# Recognition of a DUF4288 protein by a minibinder

A phenylalanine projects from a loop of the target, a bacterial DUF4288 domain-containing protein, just beyond the end of a β-strand. A 78-residue minibinder pairs its own first strand with that strand and surrounds the aromatic ring with help from its first helix. The structures and binding effects described here are all computed rather than measured, and may be mistaken.

Target sequence: MASYTVRMVVLWPSREDQKLKYLYEERITIWQAESMDEAIELAEEEAKEYAESEGFELLDLFQAYWMFNEPLTVEQGMEVFSLLRESDLEASVYLDTFFDTHHERQGVYEDKEDSEV

Starting binder sequence: GPRFNVAALVIVPPEPDEVEAAVARTADQAREQLARREGLRARTLDVIDVEVTPLPKSPDGSEQLFVLTFVFEDNPNN

Folding the sequences together gives this model.
Amino acid sequence: MASYTVRMVVLWPSREDQKLKYLYEERITIWQAESMDEAIELAEEEAKEYAESEGFELLDLFQAYWMFNEPLTVEQGMEVFSLLRESDLEASVYLDTFFDTHHERQGVYEDKEDSEV
Amino acid sequence: GPRFNVAALVIVPPEPDEVEAAVARTADQAREQLARREGLRARTLDVIDVEVTPLPKSPDGSEQLFVLTFVFEDNPNN
């Protein structure tokens, strides 16, 4: 049992006062789980439920991190970060620009957290 | 070598030099804890990525919560 953060990015439907083409949200949730793979699954399930409720699209980015320190207060699935950002960038370019997942360096390893066990 | 994603929640004064010191201190703590957890040597763990995510400040603005994320790479032949 350990604590993990999971970062995801979602694409919201356009809003009336939106000035750029796309509205993205970066979210970070915290999970207690037996493994990093379990934490990712829990975060994906929460995100799918939230997407069904709110009508946004999940993008293909889930970045999980093992938390080495004890959080002061942790509720399962607690959202600790949410940032909305408008952008003209298409989703794949947006992710590459702001989350730099260079497939050979970061994106491949971050997408393969289970292979690091 | 293998890579490890490590995070911490920290509360510090939001001034840039305080945050910079907290990042450095936390990276050292993360390296030691990761080495213990994985049965590795701290000296072979290199930090290859650091990200600082600010969360809301305390009501009086004297402290701020940050999510710090690190990627370590183990290079045992160093």
């Amino acid at each position: 049992m350990a604590s993990y953060t999971v970062r995801m990015v979602v694409l919201w439907p356009s809003r009336e006062d939106q000035k750029l083409k796309y509205l993205y949200e970066e979210r970070i949730t915290i999970w207690q789980a037996e493994s990093m793979d379990e934490a990712i699954e829990l975060a994906e399930e929460e995100a799918k439920e939230y997407a069904e409720s709110e009508g946004f699209e999940l993008l293909d980015l889930f970045q999980a991190y093992w938390m080495f320190n004890e959080p002061l207060t942790v509720e399962q699935g607690m959202e600790v970060f949410s940032l909305l950002r408008e952008s003209d960038l298409e989703a794949s370019v947006y992710l590459d620009t702001f989350f730099d997942t260079h497939h050979e360096r970061q994106g491949v390893y971050e997408d393969k957290e289970d292979s690091e066990v | 070598g293998p890579r490890f994603n490590v995070a911490a929640l920290v509360i510090v004064p939001p001034e840039p030099d305080e945050v910079e010191a907290a990042v450095a201190r936390t990276a050292d703590q993360a390296r030691e804890q990761l080495a213990r957890r994985e049965g590795l040597r701290a000296r072979t763990l290199d930090v290859i990525d650091v990200e600082v995510t600010p969360l809301p400040k305390s009501p009086d603005g004297s402290e701020q919560l940050f999510v710090l994320t690190f990627v370590f790479e183990d290079n045992p032949n160093n």

Each variant is made from the best design so far, called the parent, and is compared with it.

## The paired strands and the site around target Phe68

The variant A7R+A8G ranks lower than the starting design. In the parent's first strand, Ala7 lies against target Tyr65 and forms backbone hydrogen bonds with target Trp66 and Phe68, while Ala8 touches Phe68. The variant cannot be placed reliably on the target. Arginine may crowd the paired strands and glycine may loosen them, but their effects cannot be separated.

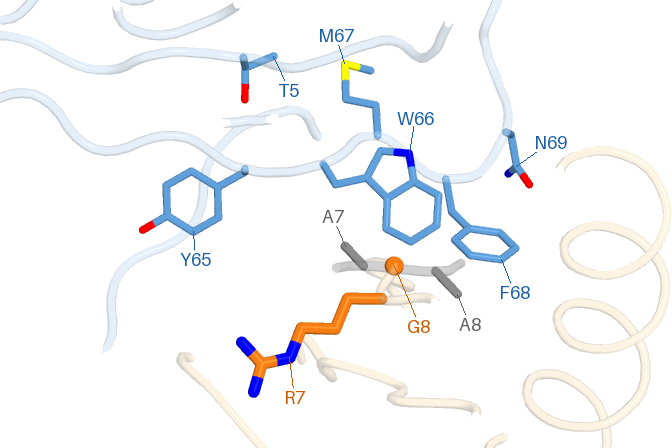
A7R+A8G near target Tyr65, Trp66 and Phe68, with old side chains in gray, new ones in orange and target residues in blue. Each close-up shows one of several predicted models, with close polar atoms joined by dashes; only those that persist from model to model count as bonds in the text.

With A30Y, predicted affinity decreases sharply. Ala30, in the binder's first helix, rests against target Phe68, and the tyrosine variant has no dependable binding geometry. A space suited to a methyl group probably cannot hold a phenol ring.

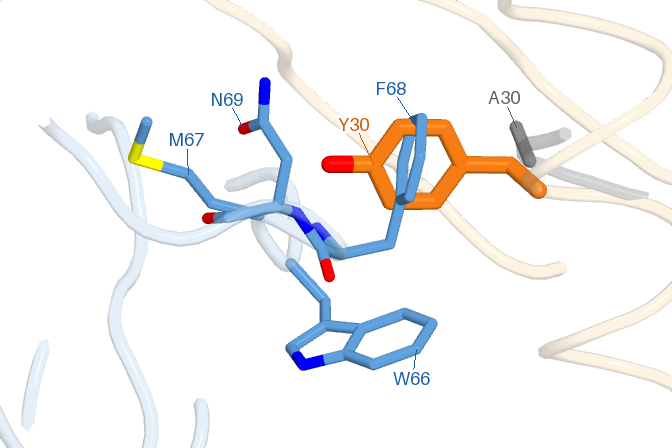
A30Y, overlaid on the parent's pose, beside target Trp66 and Phe68.

A30L+F70Y is a much poorer predicted binder. Binder Phe70, in the third strand, only grazes target Tyr65 in the parent, and the variant's placement is again uncertain. Its added hydroxyl may contribute, but both enlargements of Ala30 are consistent with a shortage of room beside target Phe68.

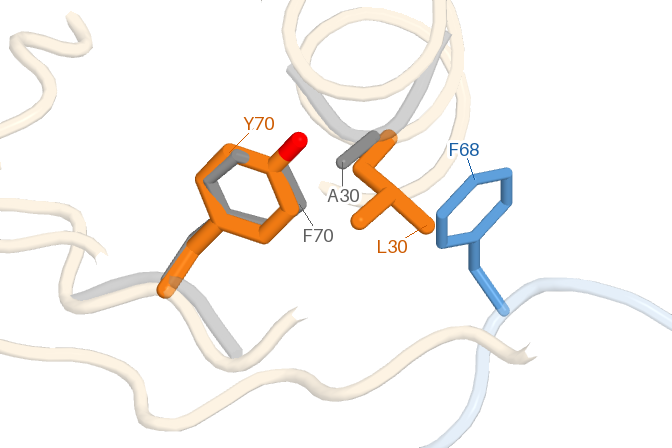
A30L+F70Y, superimposed on the parent's pose, with target Phe68.

The pair R3A+I48A is computed to be unfavorable. Arg3 of the binder's first strand leans on target Arg105, whereas Ile48 of its second strand has no persistent partner. No trustworthy complex emerges for the variant. Either the lost arginine contact or a less stable binder sheet could be responsible, since alanine suits a strand less well than isoleucine.

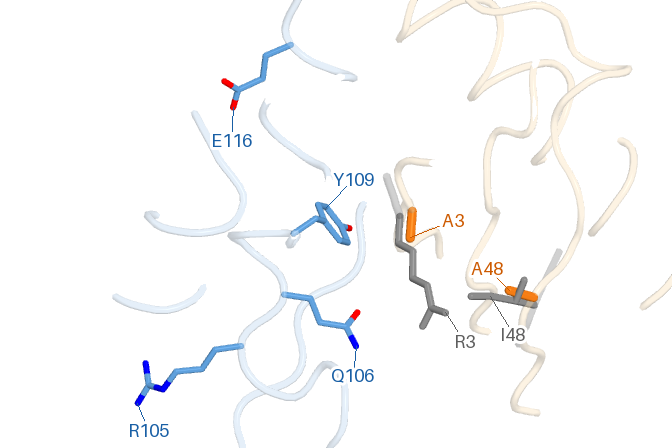
R3A+I48A with target Arg105, Gln106 and Tyr109.

N5V+D49N is expected to reduce affinity. Binder Asn5 pairs its backbone with target Trp66, touches Tyr65 and hydrogen-bonds to the backbone of Ala64; binder Asp49, in the second strand, makes no lasting contact. Valine has no side-chain group for the Ala64 bond, a plausible cause, although the variant's arrangement is unresolved and neither substitution is isolated.

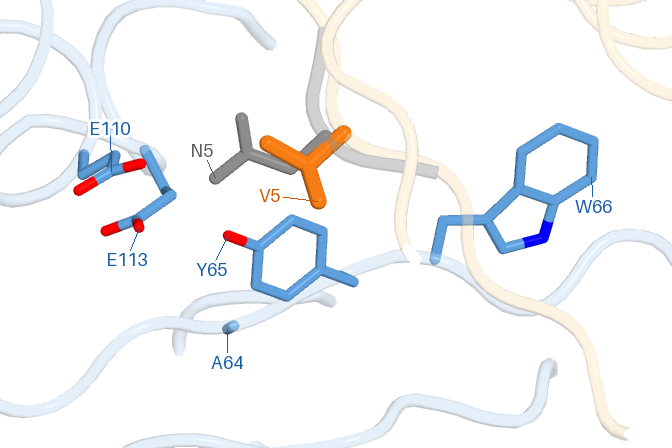
N5V, placed on the parent's pose, next to target Ala64, Tyr65 and Trp66.

## The binder's first and second strands

T53I increases predicted affinity and becomes the parent. Threonine at this second-strand position sits against target Ile28 and Phe81, and isoleucine keeps the same partners. Both are nonpolar, so the gain probably comes from offering them hydrocarbon in place of a hydroxyl that is costly to remove from water.

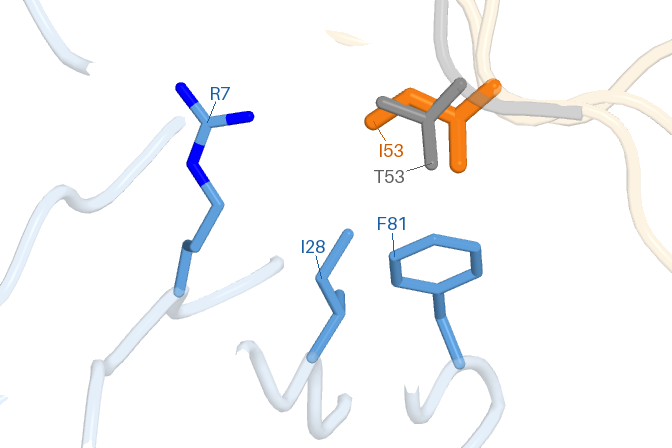
T53I with target Arg7, Ile28 and Phe81.

The substitution N5L ranks far lower. Leucine preserves the backbone pairing with target Trp66 and the contact with Tyr65, but gives up the hydrogen bond to the Ala64 backbone. Because leucine and asparagine are similar in size, the amide appears to be what matters, in agreement with the earlier valine variant.

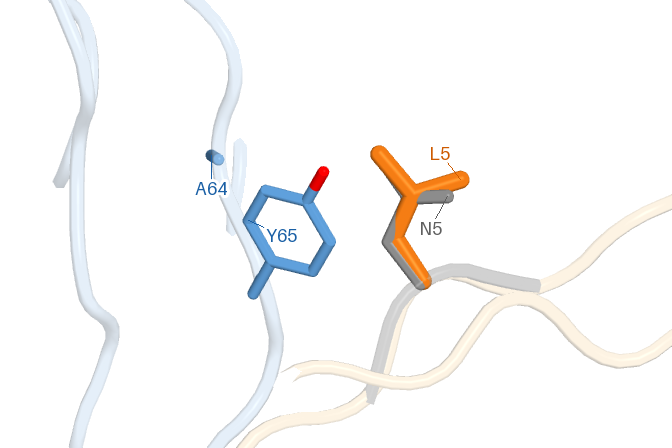
N5L near target Ala64 and Tyr65, with the parent overlaid on the variant's pose.

F4Y+D17P leaves predicted affinity about the same and is not kept. In the current parent, first-strand Phe4 meets target Val108 and Tyr109, contacts that tyrosine does not maintain. Binder position 17, in the first helix, has no regular partner in either form. The Phe4 contacts seem dispensable, unless the proline offsets their loss.

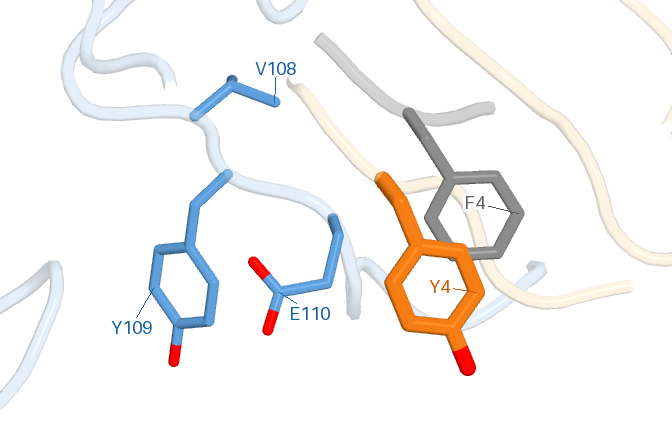
F4Y beside target Val108, Tyr109 and Glu110.

The combination A8S+L9M gives a poorer predicted binder. In the binder's first strand, Ser8 still touches target Phe68 and adds a hydrogen bond to Asn69. Binder Met9 retains target Met67 and reaches Ile30, but lacks the backbone hydrogen bond that Leu9 makes to Asn69. The new interactions may not repay the loss of that bond, though either substitution could be at fault.

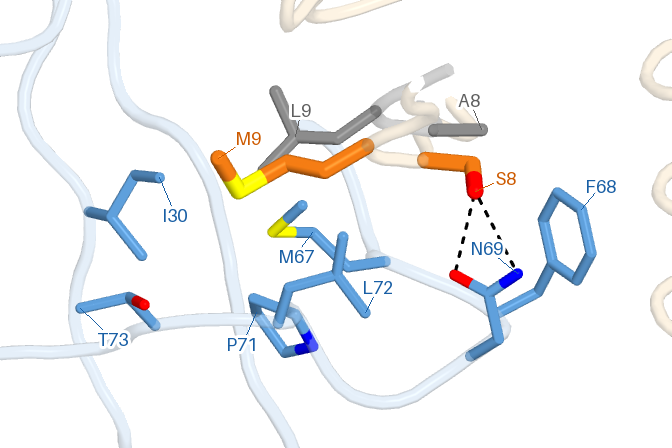
A8S+L9M among target Ile30, Met67, Phe68 and Asn69.

I53M ranks about level with the parent, so isoleucine stays. Methionine covers target Ile28 and Phe81 just as isoleucine does. Taken with the threonine comparison, this suggests that the patch responds more to nonpolar character than to exact shape.

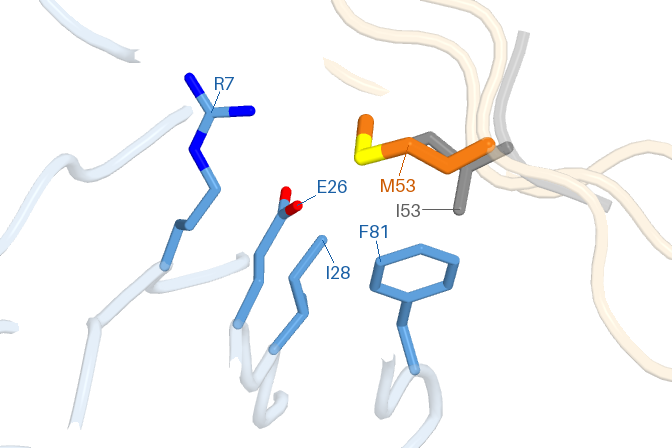
I53M against target Ile28 and Phe81.

## The sheet facing target Tyr65 and its margins

T69L is computed to be favorable and is carried forward. Position 69, in the binder's third strand, contacts target Tyr65 before and after the change, and leucine probably gives the aromatic ring a better nonpolar surface. Binder Arg3 also gains packing and a hydrogen bond with target His102, so the benefit may not be wholly local.

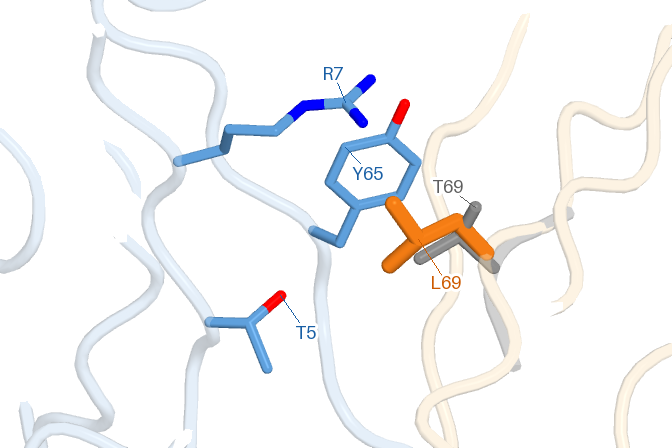
T69L with target Thr5, Arg7 and Tyr65.

Predicted affinity decreases greatly with L69S. Serine still reaches target Tyr65, but being small and polar it presumably covers the ring poorly. Elsewhere, Leu55 in a binder loop loses contact with target Phe81, which may add to the cost.

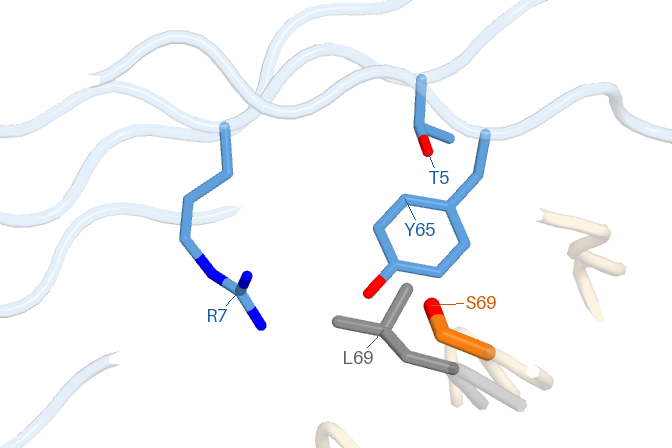
L69S beside target Thr5, Arg7 and Tyr65.

D49L is computed to be roughly neutral, and the parent is retained. Where aspartate has no stable partner, leucine just brushes target Asp100. Binder Arg3 loses its interactions with target His102 without an evident penalty, suggesting that they contribute little.

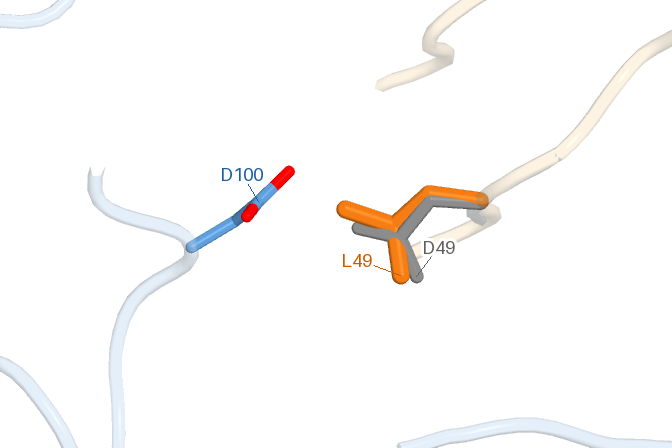
D49L near target Asp100, with the parent superimposed on the variant's pose.

Q29E+V67L is expected to enhance affinity, and both substitutions pass into the parent. Binder residue 29, in the first helix, rests on target Phe68 as either glutamine or glutamate. In the binder's third strand, Val67 only skims target Val80, whereas Leu67 settles against target Thr5 and Ile28. Leucine's longer reach is an attractive explanation, but neither change is tested alone, so the credit belongs to the pair.

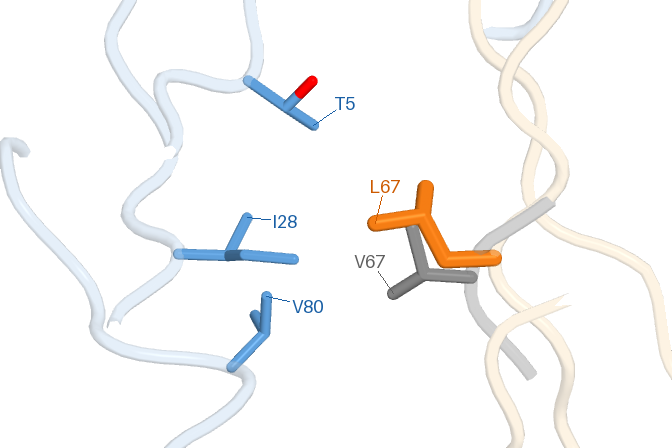
V67L with target Thr5, Ile28 and Val80.

With R3T, predicted affinity hardly moves, and arginine remains. Binder Arg3 has only a glancing contact with target Tyr109 in this parent, and threonine has no consistent partner. The way Arg3 changes neighbors from design to design points to a peripheral role.

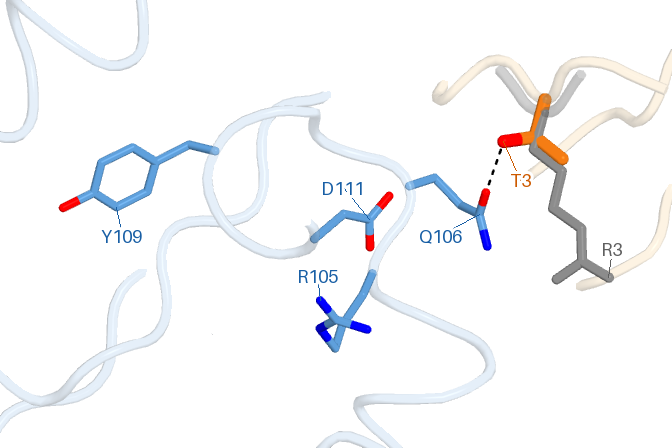
R3T near target Arg105, Tyr109 and Asp111.

## Around target Tyr65 and Arg7

L69I is computed to be strongly unfavorable. Both isomers lie against target Tyr65, so the contacts do not explain the difference. One possibility is that isoleucine, which branches at the β-carbon, cannot present its nonpolar surface to the ring as leucine does.

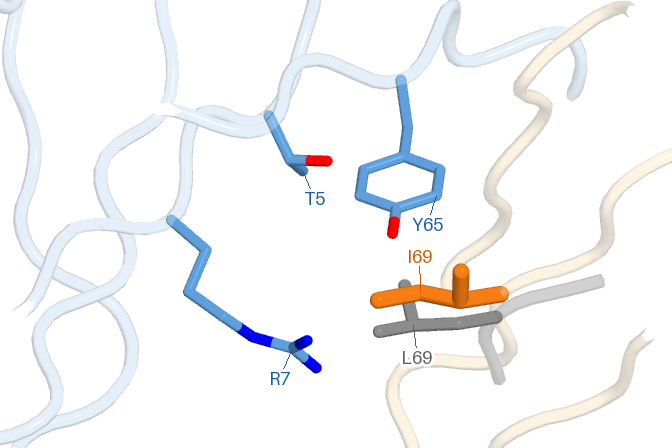
L69I next to target Thr5, Arg7 and Tyr65.

The variant D49E+L69V ranks lower. Binder residue 49 stays unengaged and Val69 keeps the contact with target Tyr65, while binder Glu51 now lies near the like-charged target Glu26. That repulsion may contribute, as may the short, β-branched shape of valine. The earlier tolerance of leucine at position 49 casts suspicion on position 69 without settling the matter.

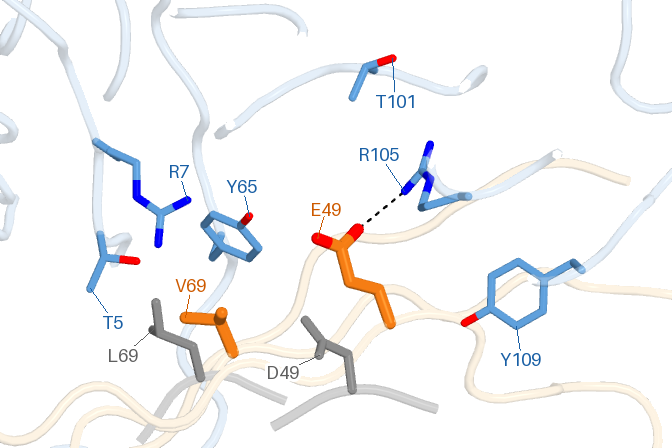
D49E+L69V with target Arg7, Tyr65, Thr101 and Arg105.

E29Q+L69K is expected to reduce affinity substantially. The restored binder Gln29 touches target Phe68, as glutamate does. Lys69 maintains contact with target Tyr65 but brings a positive charge close to target Arg7. Repulsion is a likely cause, although the reversal at position 29 may share in the loss.

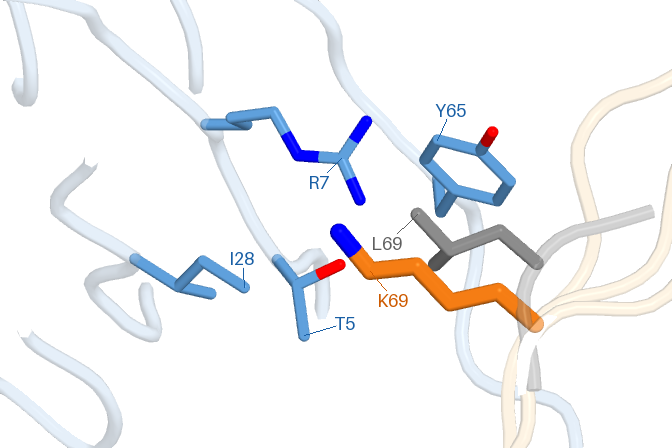
L69K among target Thr5, Arg7, Ile28 and Tyr65.

E51M yields a far poorer predicted binder. Glu51, in the binder's second strand, forms a salt bridge with target Arg7. Methionine lies along the arginine but cannot balance its charge, and the binder shifts on the target. The ion pair therefore seems to help position the binder as well as attract it.

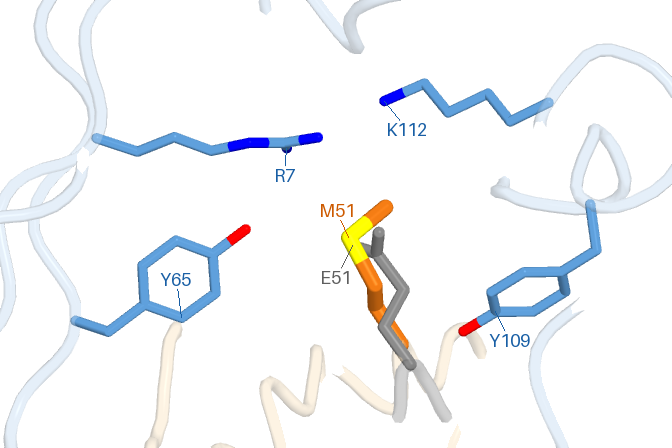
E51M with target Arg7, Tyr65, Tyr109 and Lys112.

## The whole interface

The best design carries Q29E+T53I+V67L+T69L. It ranks far higher than the starting design, and its interface is predicted with confidence.

Final binder sequence: GPRFNVAALVIVPPEPDEVEAAVARTADEAREQLARREGLRARTLDVIDVEVIPLPKSPDGSEQLFLLLFVFEDNPNN

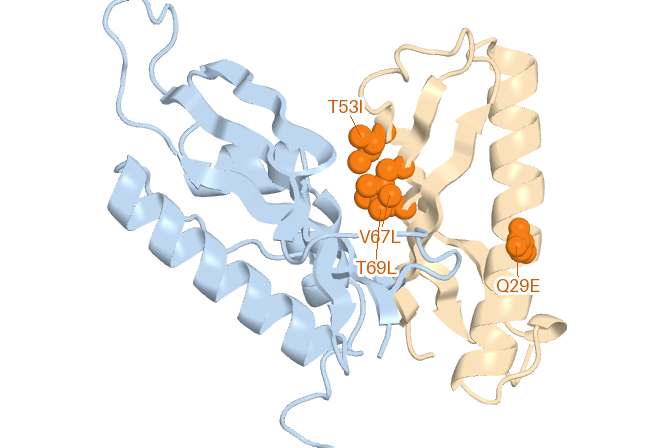
The final complex, with the target in pale blue, the binder in pale orange and the side chains that differ from the start as orange spheres.

The predictions favor a binder whose first strand, at positions 5 to 9, follows the target from Ala64 to Asn69, with asparagine at position 5 to bond to the target backbone. Around target Phe68, binder Val6, Ala8, Thr26, Glu29, Ala30 and Gln33 form a cradle in which position 30 appears to need a small side chain. Binder Leu34 and Arg37 cover target Trp66, but their preferences are untested.

Across the binder's sheet, the predictions favor nonpolar side chains beside a salt bridge: isoleucine or methionine at 53, leucine specifically at 69, leucine at 67 (tested only together with Glu29), and glutamate at 51 opposite target Arg7. Binder positions 3, 4, 17 and 49 seem more permissive. The changes to avoid are bulk at position 30, disturbance of Ala7, Ala8 and Leu9, loss of the Asn5 amide or the Glu51 charge, and a small polar, β-branched or positively charged side chain at position 69.